The target was an LptE family protein from unclassified Bacteroidota.

Target sequence: MKKTFYTYFIYVLLIFSQGCGMYSFTGASIPPGAKTFSVDYFKNSAPIFNPSLSHEITEMLQDKLLSQTPLNLTETRGDLQFKGEIVGYASAPVSIVSRENPTAAQNRLTIKVKVEFINELDESASFSQMFTRYHDYPASQNLSAAEPSIVPIIIELITDDIFNKAVVNW

Starting minibinder sequence: SKKEYDEMFEYMQELIAEYVLSEEELAEWDKYNKQFFAMMANGASEEEFEKFKEAFEEFAEEVIEANNQ

In silico complex, binder last:
Amino acid sequence: MKKTFYTYFIYVLLIFSQGCGMYSFTGASIPPGAKTFSVDYFKNSAPIFNPSLSHEITEMLQDKLLSQTPLNLTETRGDLQFKGEIVGYASAPVSIVSRENPTAAQNRLTIKVKVEFINELDESASFSQMFTRYHDYPASQNLSAAEPSIVPIIIELITDDIFNKAVVNW
Amino acid sequence: SKKEYDEMFEYMQELIAEYVLSEEELAEWDKYNKQFFAMMANGASEEEFEKFKEAFEEFAEEVIEANNQ
Repeated sequence: MKKTFYTYFIYVLLIFSQGCGMYSFTGASIPPGAKTFSVDYFKNSAPIFNPSLSHEITEMLQDKLLSQTPLNLTETRGDLQFKGEIVGYASAPVSIVSRENPTAAQNRLTIKVKVEFINELDESASFSQMFTRYHDYPASQNLSAAEPSIVPIIIELITDDIFNKAVVNW
Repeated sequence: SKKEYDEMFEYMQELIAEYVLSEEELAEWDKYNKQFFAMMANGASEEEFEKFKEAFEEFAEEVIEANNQ
């Protein structure tokens, strides 16, 4: 009886020692050597024009890197380089109404961004990839009325994915 | 491998780009997305990655099935 309790207690202590929660967050381990980053202005190649989008997504990615890493911003040729292009900006009706809540028709704004990421210190960590996120809004609302509330949400999600793909991959 | 992780991320992105997810399904997709980046950061065993892939594929099939009705 006492040996069983002691063995169980020791086993629980070993699990706590092994299962450190310090590993559960993103951006915690910036690979050594990277000191600077640069973000080219995200050009807009989407068929539907939103004049503030390029600035908002560029600034949000810069702010995320500045606030969540020790990296310093440079105008060009950082150790980590981001080159983005907005390639999709489209609103379409959501056809599935009965699946979760059938009471309101929705439209979906989808934003697609192509990102070229260059890690000058480790070329194998470089990538060129599409990032897509969306948010729904009431079908009764036109897009221009919905944009101020949903575009920031979508670009936050996109920049989170870009950040995690680029910084965590170290 | 990086190739396997890149392919998995592309598959996860393709699901939300091509299908309609409910609010609950999108929240679940986001949980997988966070787990994916956690595995990428900490390194996952081959078994751990395969279990993640199987779980996501099952989730993805449910989403696709719900879209096709």

All structures and binding effects described here are model predictions, and experiments might show otherwise.

The E10S mutation, in helix 1 of the binder, was predicted to improve binding. E10 had only grazed target Q129, whereas serine formed a hydrogen bond with it. The short hydroxyl side chain may have met the glutamine amide more readily than the long, flexible glutamate. This variant became the best design so far.

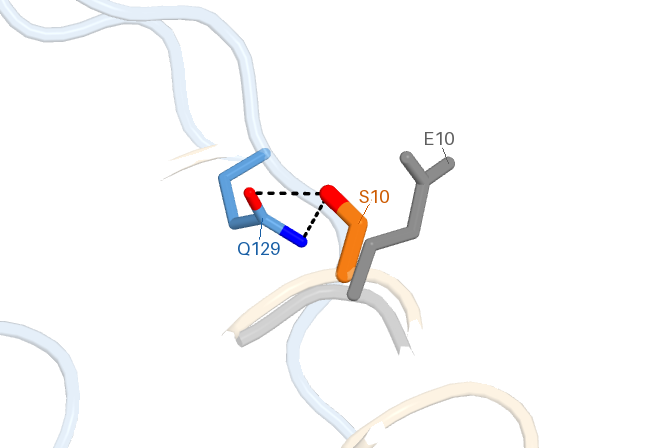
E10S beside target Q129, with the old side chain in gray, the new one in orange and target residues in blue. In every panel, a dashed line is a polar contact in that particular model; some don't hold up in repeat predictions, and the text doesn't count them.

A41Y, in helix 2, was disfavored by the calculation. Alanine had made marginal contact with target V168 and N169, and tyrosine rested against target S29 and V168. The added packing brought no benefit, perhaps because a rigid ring fitted poorly between these target loops. A41 was retained.

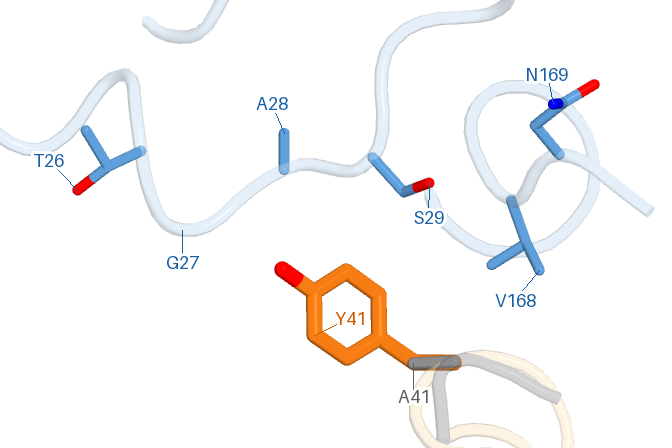
A41Y with target residues T26 to S29, V168 and N169.

I16V, in helix 1, was predicted to impair binding severely. I16 had lain at the fringe of target strand residues T132, R133 and Y134, and with valine no reliable binding mode emerged. Such light contacts did not explain so large an effect, although valine's lower helix propensity could have contributed. Isoleucine stayed.

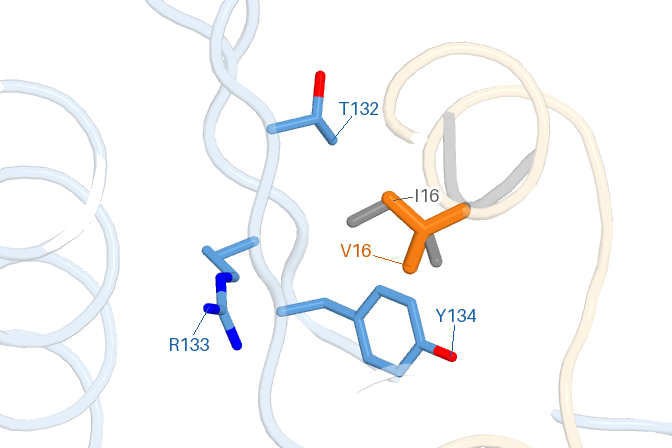
I16V overlaid on the earlier design's pose, with target T132, R133 and Y134.

F9Y, also in helix 1, was favored by the calculation. Tyrosine kept the phenylalanine's packing against target Q129, F131 and K165, adding a hydroxyl that plausibly suited these partly polar surroundings. Elsewhere, binder I16 settled against target Y134, the backbone of binder L21 gained a hydrogen bond to Y134, and binder K2 no longer lay near the like charge of target K165. The gain may therefore have come from better overall seating. Y9 joined S10 in the best design so far.

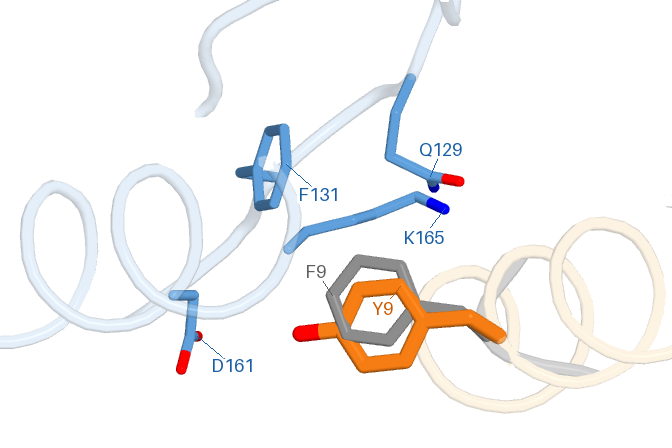
F9Y with target Q129, F131, D161 and K165.

For F37L, in helix 2, the prediction was a large impairment of binding. Leucine still contacted target helix residues N164 and K165, as phenylalanine had. However, binder K2 lost its hydrogen bond to the target S124 backbone, and binder I16 and L21 lost their contacts with target Y134. These distant losses suggested that the larger ring helped position the whole binder, and F37 was kept.

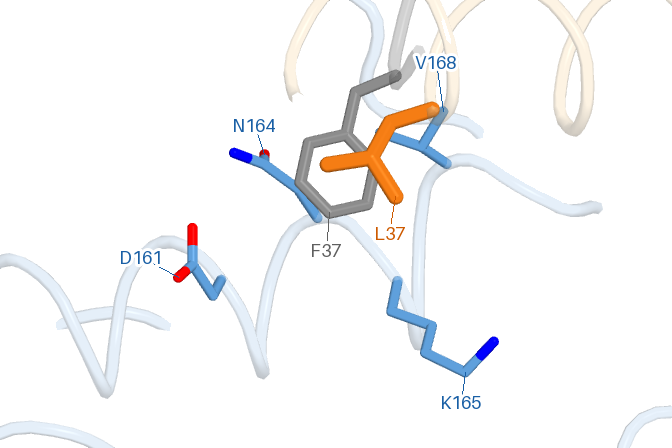
F37L with target D161, N164, K165 and V168.

W29Y, in helix 2, was strongly disfavored by the calculation and was not adopted. Tryptophan had lain against target R133, an arrangement that can combine broad surface contact with cation–π attraction. The tyrosine variant could not be placed on the target with confidence, suggesting that a smaller aromatic ring was insufficient.

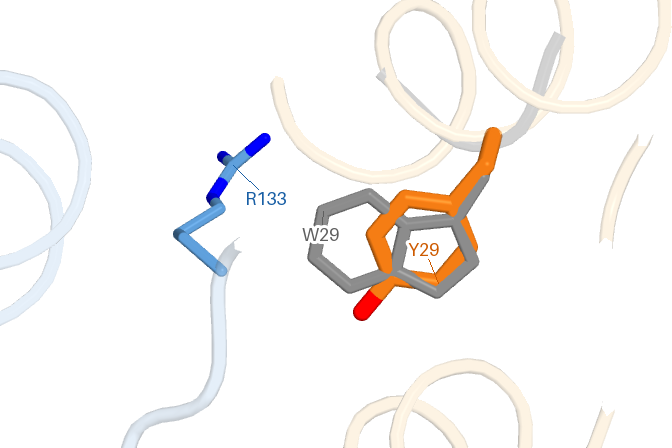
W29Y beside target R133.

W29M was predicted to impair binding greatly as well. Replacing the indole beside target R133 with a flexible, nonaromatic chain again left the complex undefined. Together, the two substitutions implied that tryptophan's size and shape mattered beyond aromaticity or hydrophobicity alone, so W29 remained.

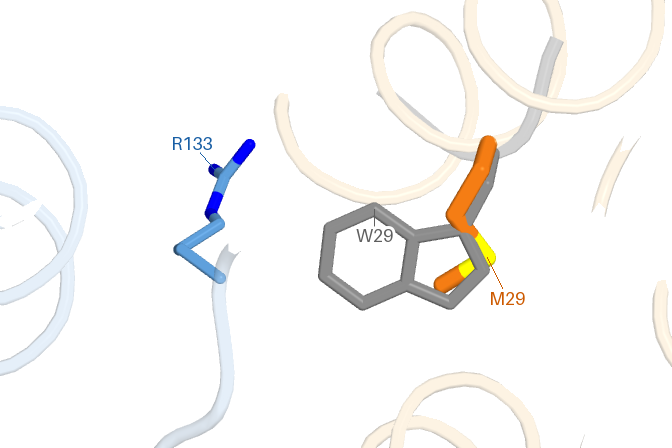
W29M overlaid on the earlier design's pose, with target R133.

Q13S, in helix 1, was heavily disfavored by the calculation. Glutamine had formed a hydrogen bond to the backbone of target T132, and the variant yielded no dependable complex. Although also polar, serine was probably too short to reach that strand. Q13 was preserved.

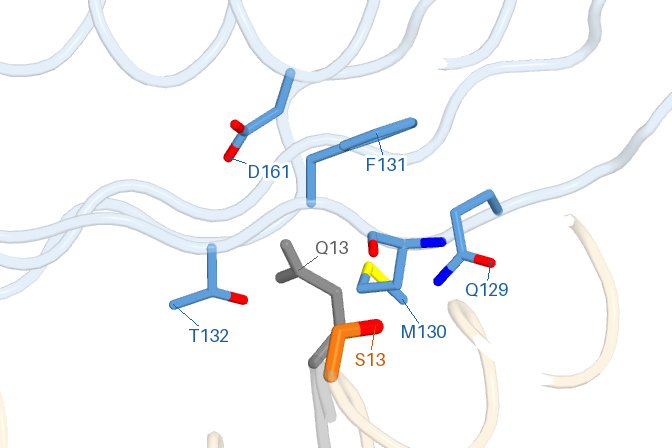
Q13S overlaid on the earlier design's pose, with target Q129 to T132 and D161.

L21D, in the loop between helices 1 and 2, was predicted to impair binding sharply and was discarded. The L21 backbone had made hydrogen bonds with target R108 and Y134, while the aspartate variant had no well-defined position on the target. Aspartate offers the same backbone groups, so the likelier cause was that exchanging a hydrophobic side chain for a charged one disturbed the loop or its fit.

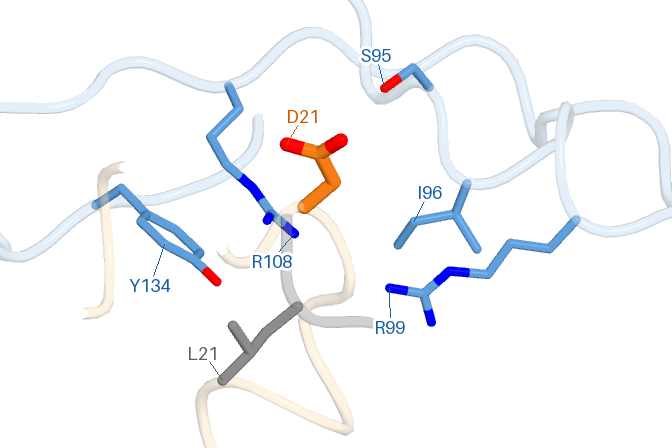
L21D overlaid on the earlier design's pose, with target S95, I96, R99, R108 and Y134.

With N33M, in helix 2, the calculation strongly disfavored the variant. Asparagine had formed a hydrogen bond with target D161, and with methionine the binding mode became uncertain. A longer, nonpolar side chain would presumably have crowded the carboxylate while depriving it of a donor. N33 was left in place.

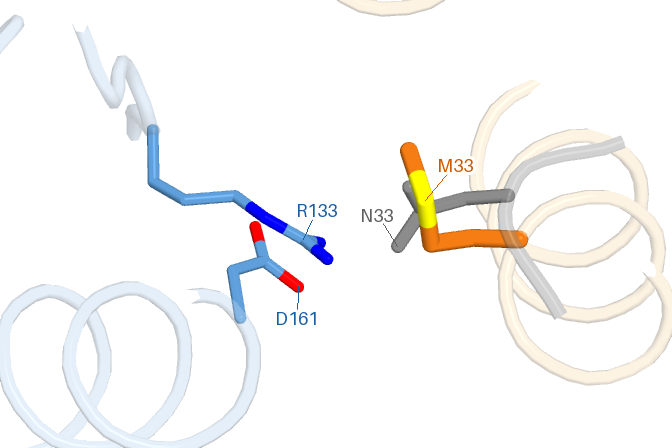
N33M with target R133 and D161.

A41R, in helix 2, was predicted to improve binding. Where alanine had only brushed target V168, arginine reached the backbone of target G27 and formed a hydrogen bond. A flexible chain ending in hydrogen-bond donors seemed to suit this site better than the tyrosine ring had. The best design so far now carried Y9, S10 and R41.

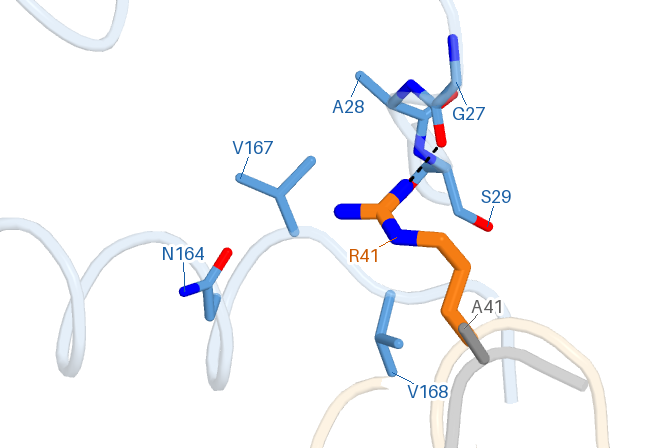
A41R with target G27, A28, S29, N164, V167 and V168.

K2Y, near the start of helix 1, was disfavored by the calculation. Lysine had made hydrogen bonds to the backbone of target S124 and S126 and had contacted target S124, A125 and W170. Tyrosine kept only the packing with S124 and A125, and binder I16 lost contact with target Y134. The ring apparently could not replace an amine able to engage several backbone carbonyls, and K2 was retained.

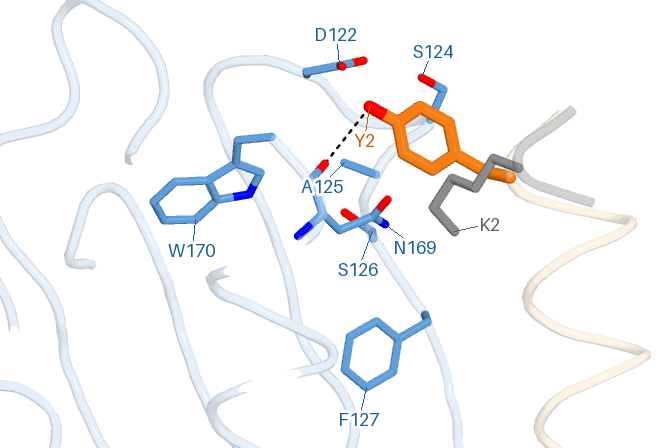
K2Y with target D122, S124 to F127, N169 and W170.

N67Y, in helix 3, was predicted to cause a major impairment of binding and was dropped. Asparagine had made only glancing contact with target R99, yet the tyrosine variant gave no trustworthy complex. The contacts did not account for this result.

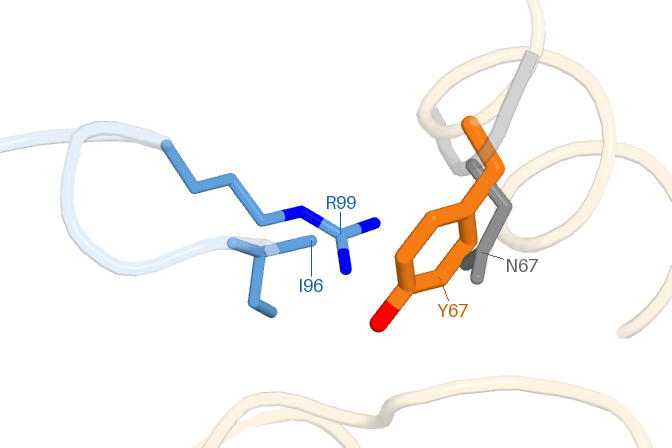
N67Y overlaid on the earlier design's pose, with target I96 and R99.

Y5V, in helix 1, was strongly disfavored by the calculation. Valine still touched target W170, as tyrosine had, but the binder shifted, separating its F37 from target D161 and its M40 from target K165. The larger aromatic side chain may have acted as a prop that kept helix 2 aligned with the target helix. Y5 stayed.

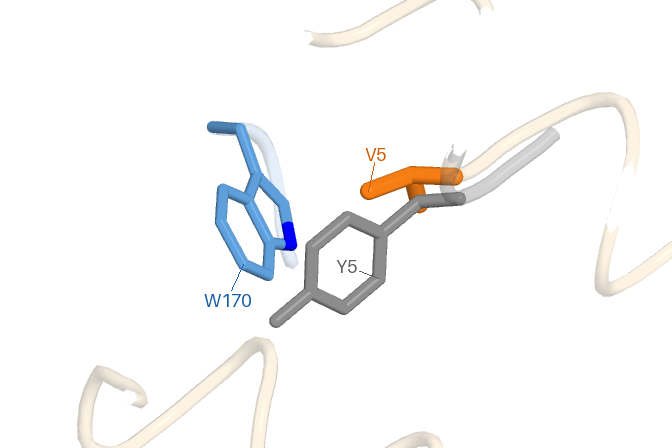
Y5V beside target W170.

R41Y, in helix 2, was predicted to impair binding severely. It removed the arginine that had bonded to the target G27 backbone, and no convincing binding mode was obtained. Tyrosine had now ranked below both alanine and arginine here, consistent with a poor fit for the ring. R41 was kept.

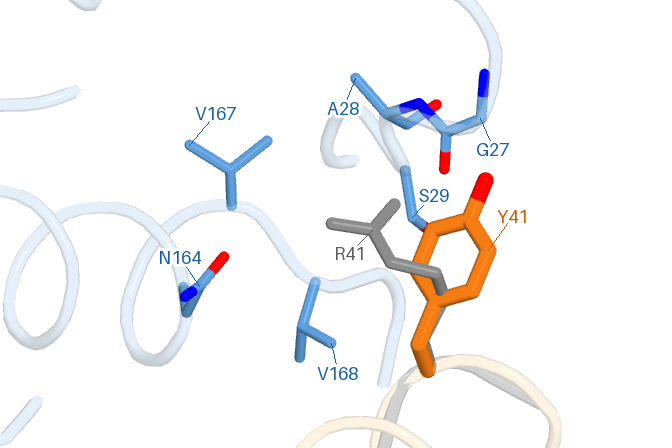
R41Y overlaid on the earlier design's pose, with target G27, A28, S29, N164, V167 and V168.

E23D, near the start of helix 2, was favored by the calculation and was carried forward. Glutamate had made no persistent target contact. Aspartate lay near the like charge of target D136, and the salt bridge between binder E25 and target R99 was lost. Both changes would ordinarily be unfavorable, so the contacts left the gain unexplained.

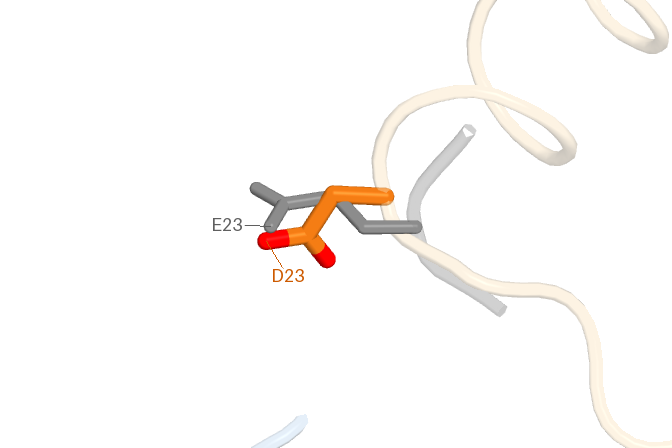
E23D, with no target residue close enough to be drawn.

The best design overall combined F9Y+S10-bearing helix 1 with mutations at both ends of helix 2, differing from the start by F9Y+E10S+E23D+A41R. It was predicted to bind far better than the starting design, and its interface was modelled with confidence.

Final sequence: SKKEYDEMYSYMQELIAEYVLSDEELAEWDKYNKQFFAMMRNGASEEEFEKFKEAFEEFAEEVIEANNQ

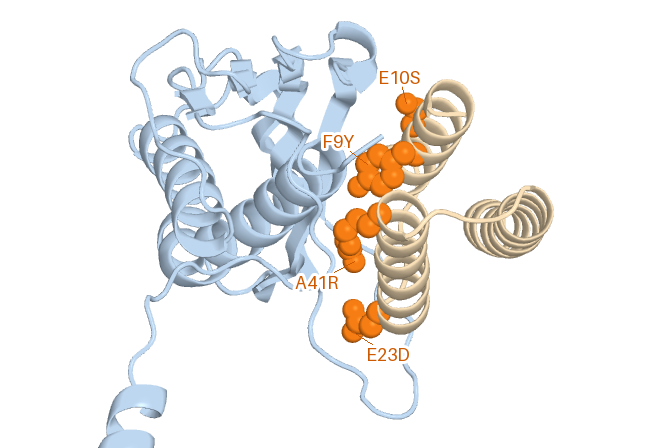
The whole final complex, with the target in pale blue, the binder in pale orange and side chains that differ from the start as orange spheres.

Overall, the predictions favored a binder whose first two helices covered the target strand around Q129 to Y134, the helix around D161 to K165, and the end of the chain at W170. They favored aromatic side chains at four binder positions: Y5 against target W170, Y9 against Q129, F131 and K165, W29 against R133, and F37 against D161, N164 and K165. Polar positions appeared to need hydrogen-bonding groups of the right reach: K2 for the target S124 and S126 backbone, S10 for Q129, Q13 for the T132 backbone, and N33 for D161.

Arginine at binder position 41 and aspartate at 23 were also preferred, although the R41 bond to target G27 was not among the final design's contacts and the benefit of D23 had no clear cause. Salt bridges from binder D6 to target K165 and binder D30 to target R133, along with packing by binder A17, L26 and M40, were present but untested.

The calculations argued against shrinking binder Y5, Q13, I16, W29 or F37, putting aspartate at the loop position 21, replacing N33 with methionine, or introducing tyrosine at positions 2, 41 or 67. They favored keeping the large aromatic anchors intact and refining the polar groups around them.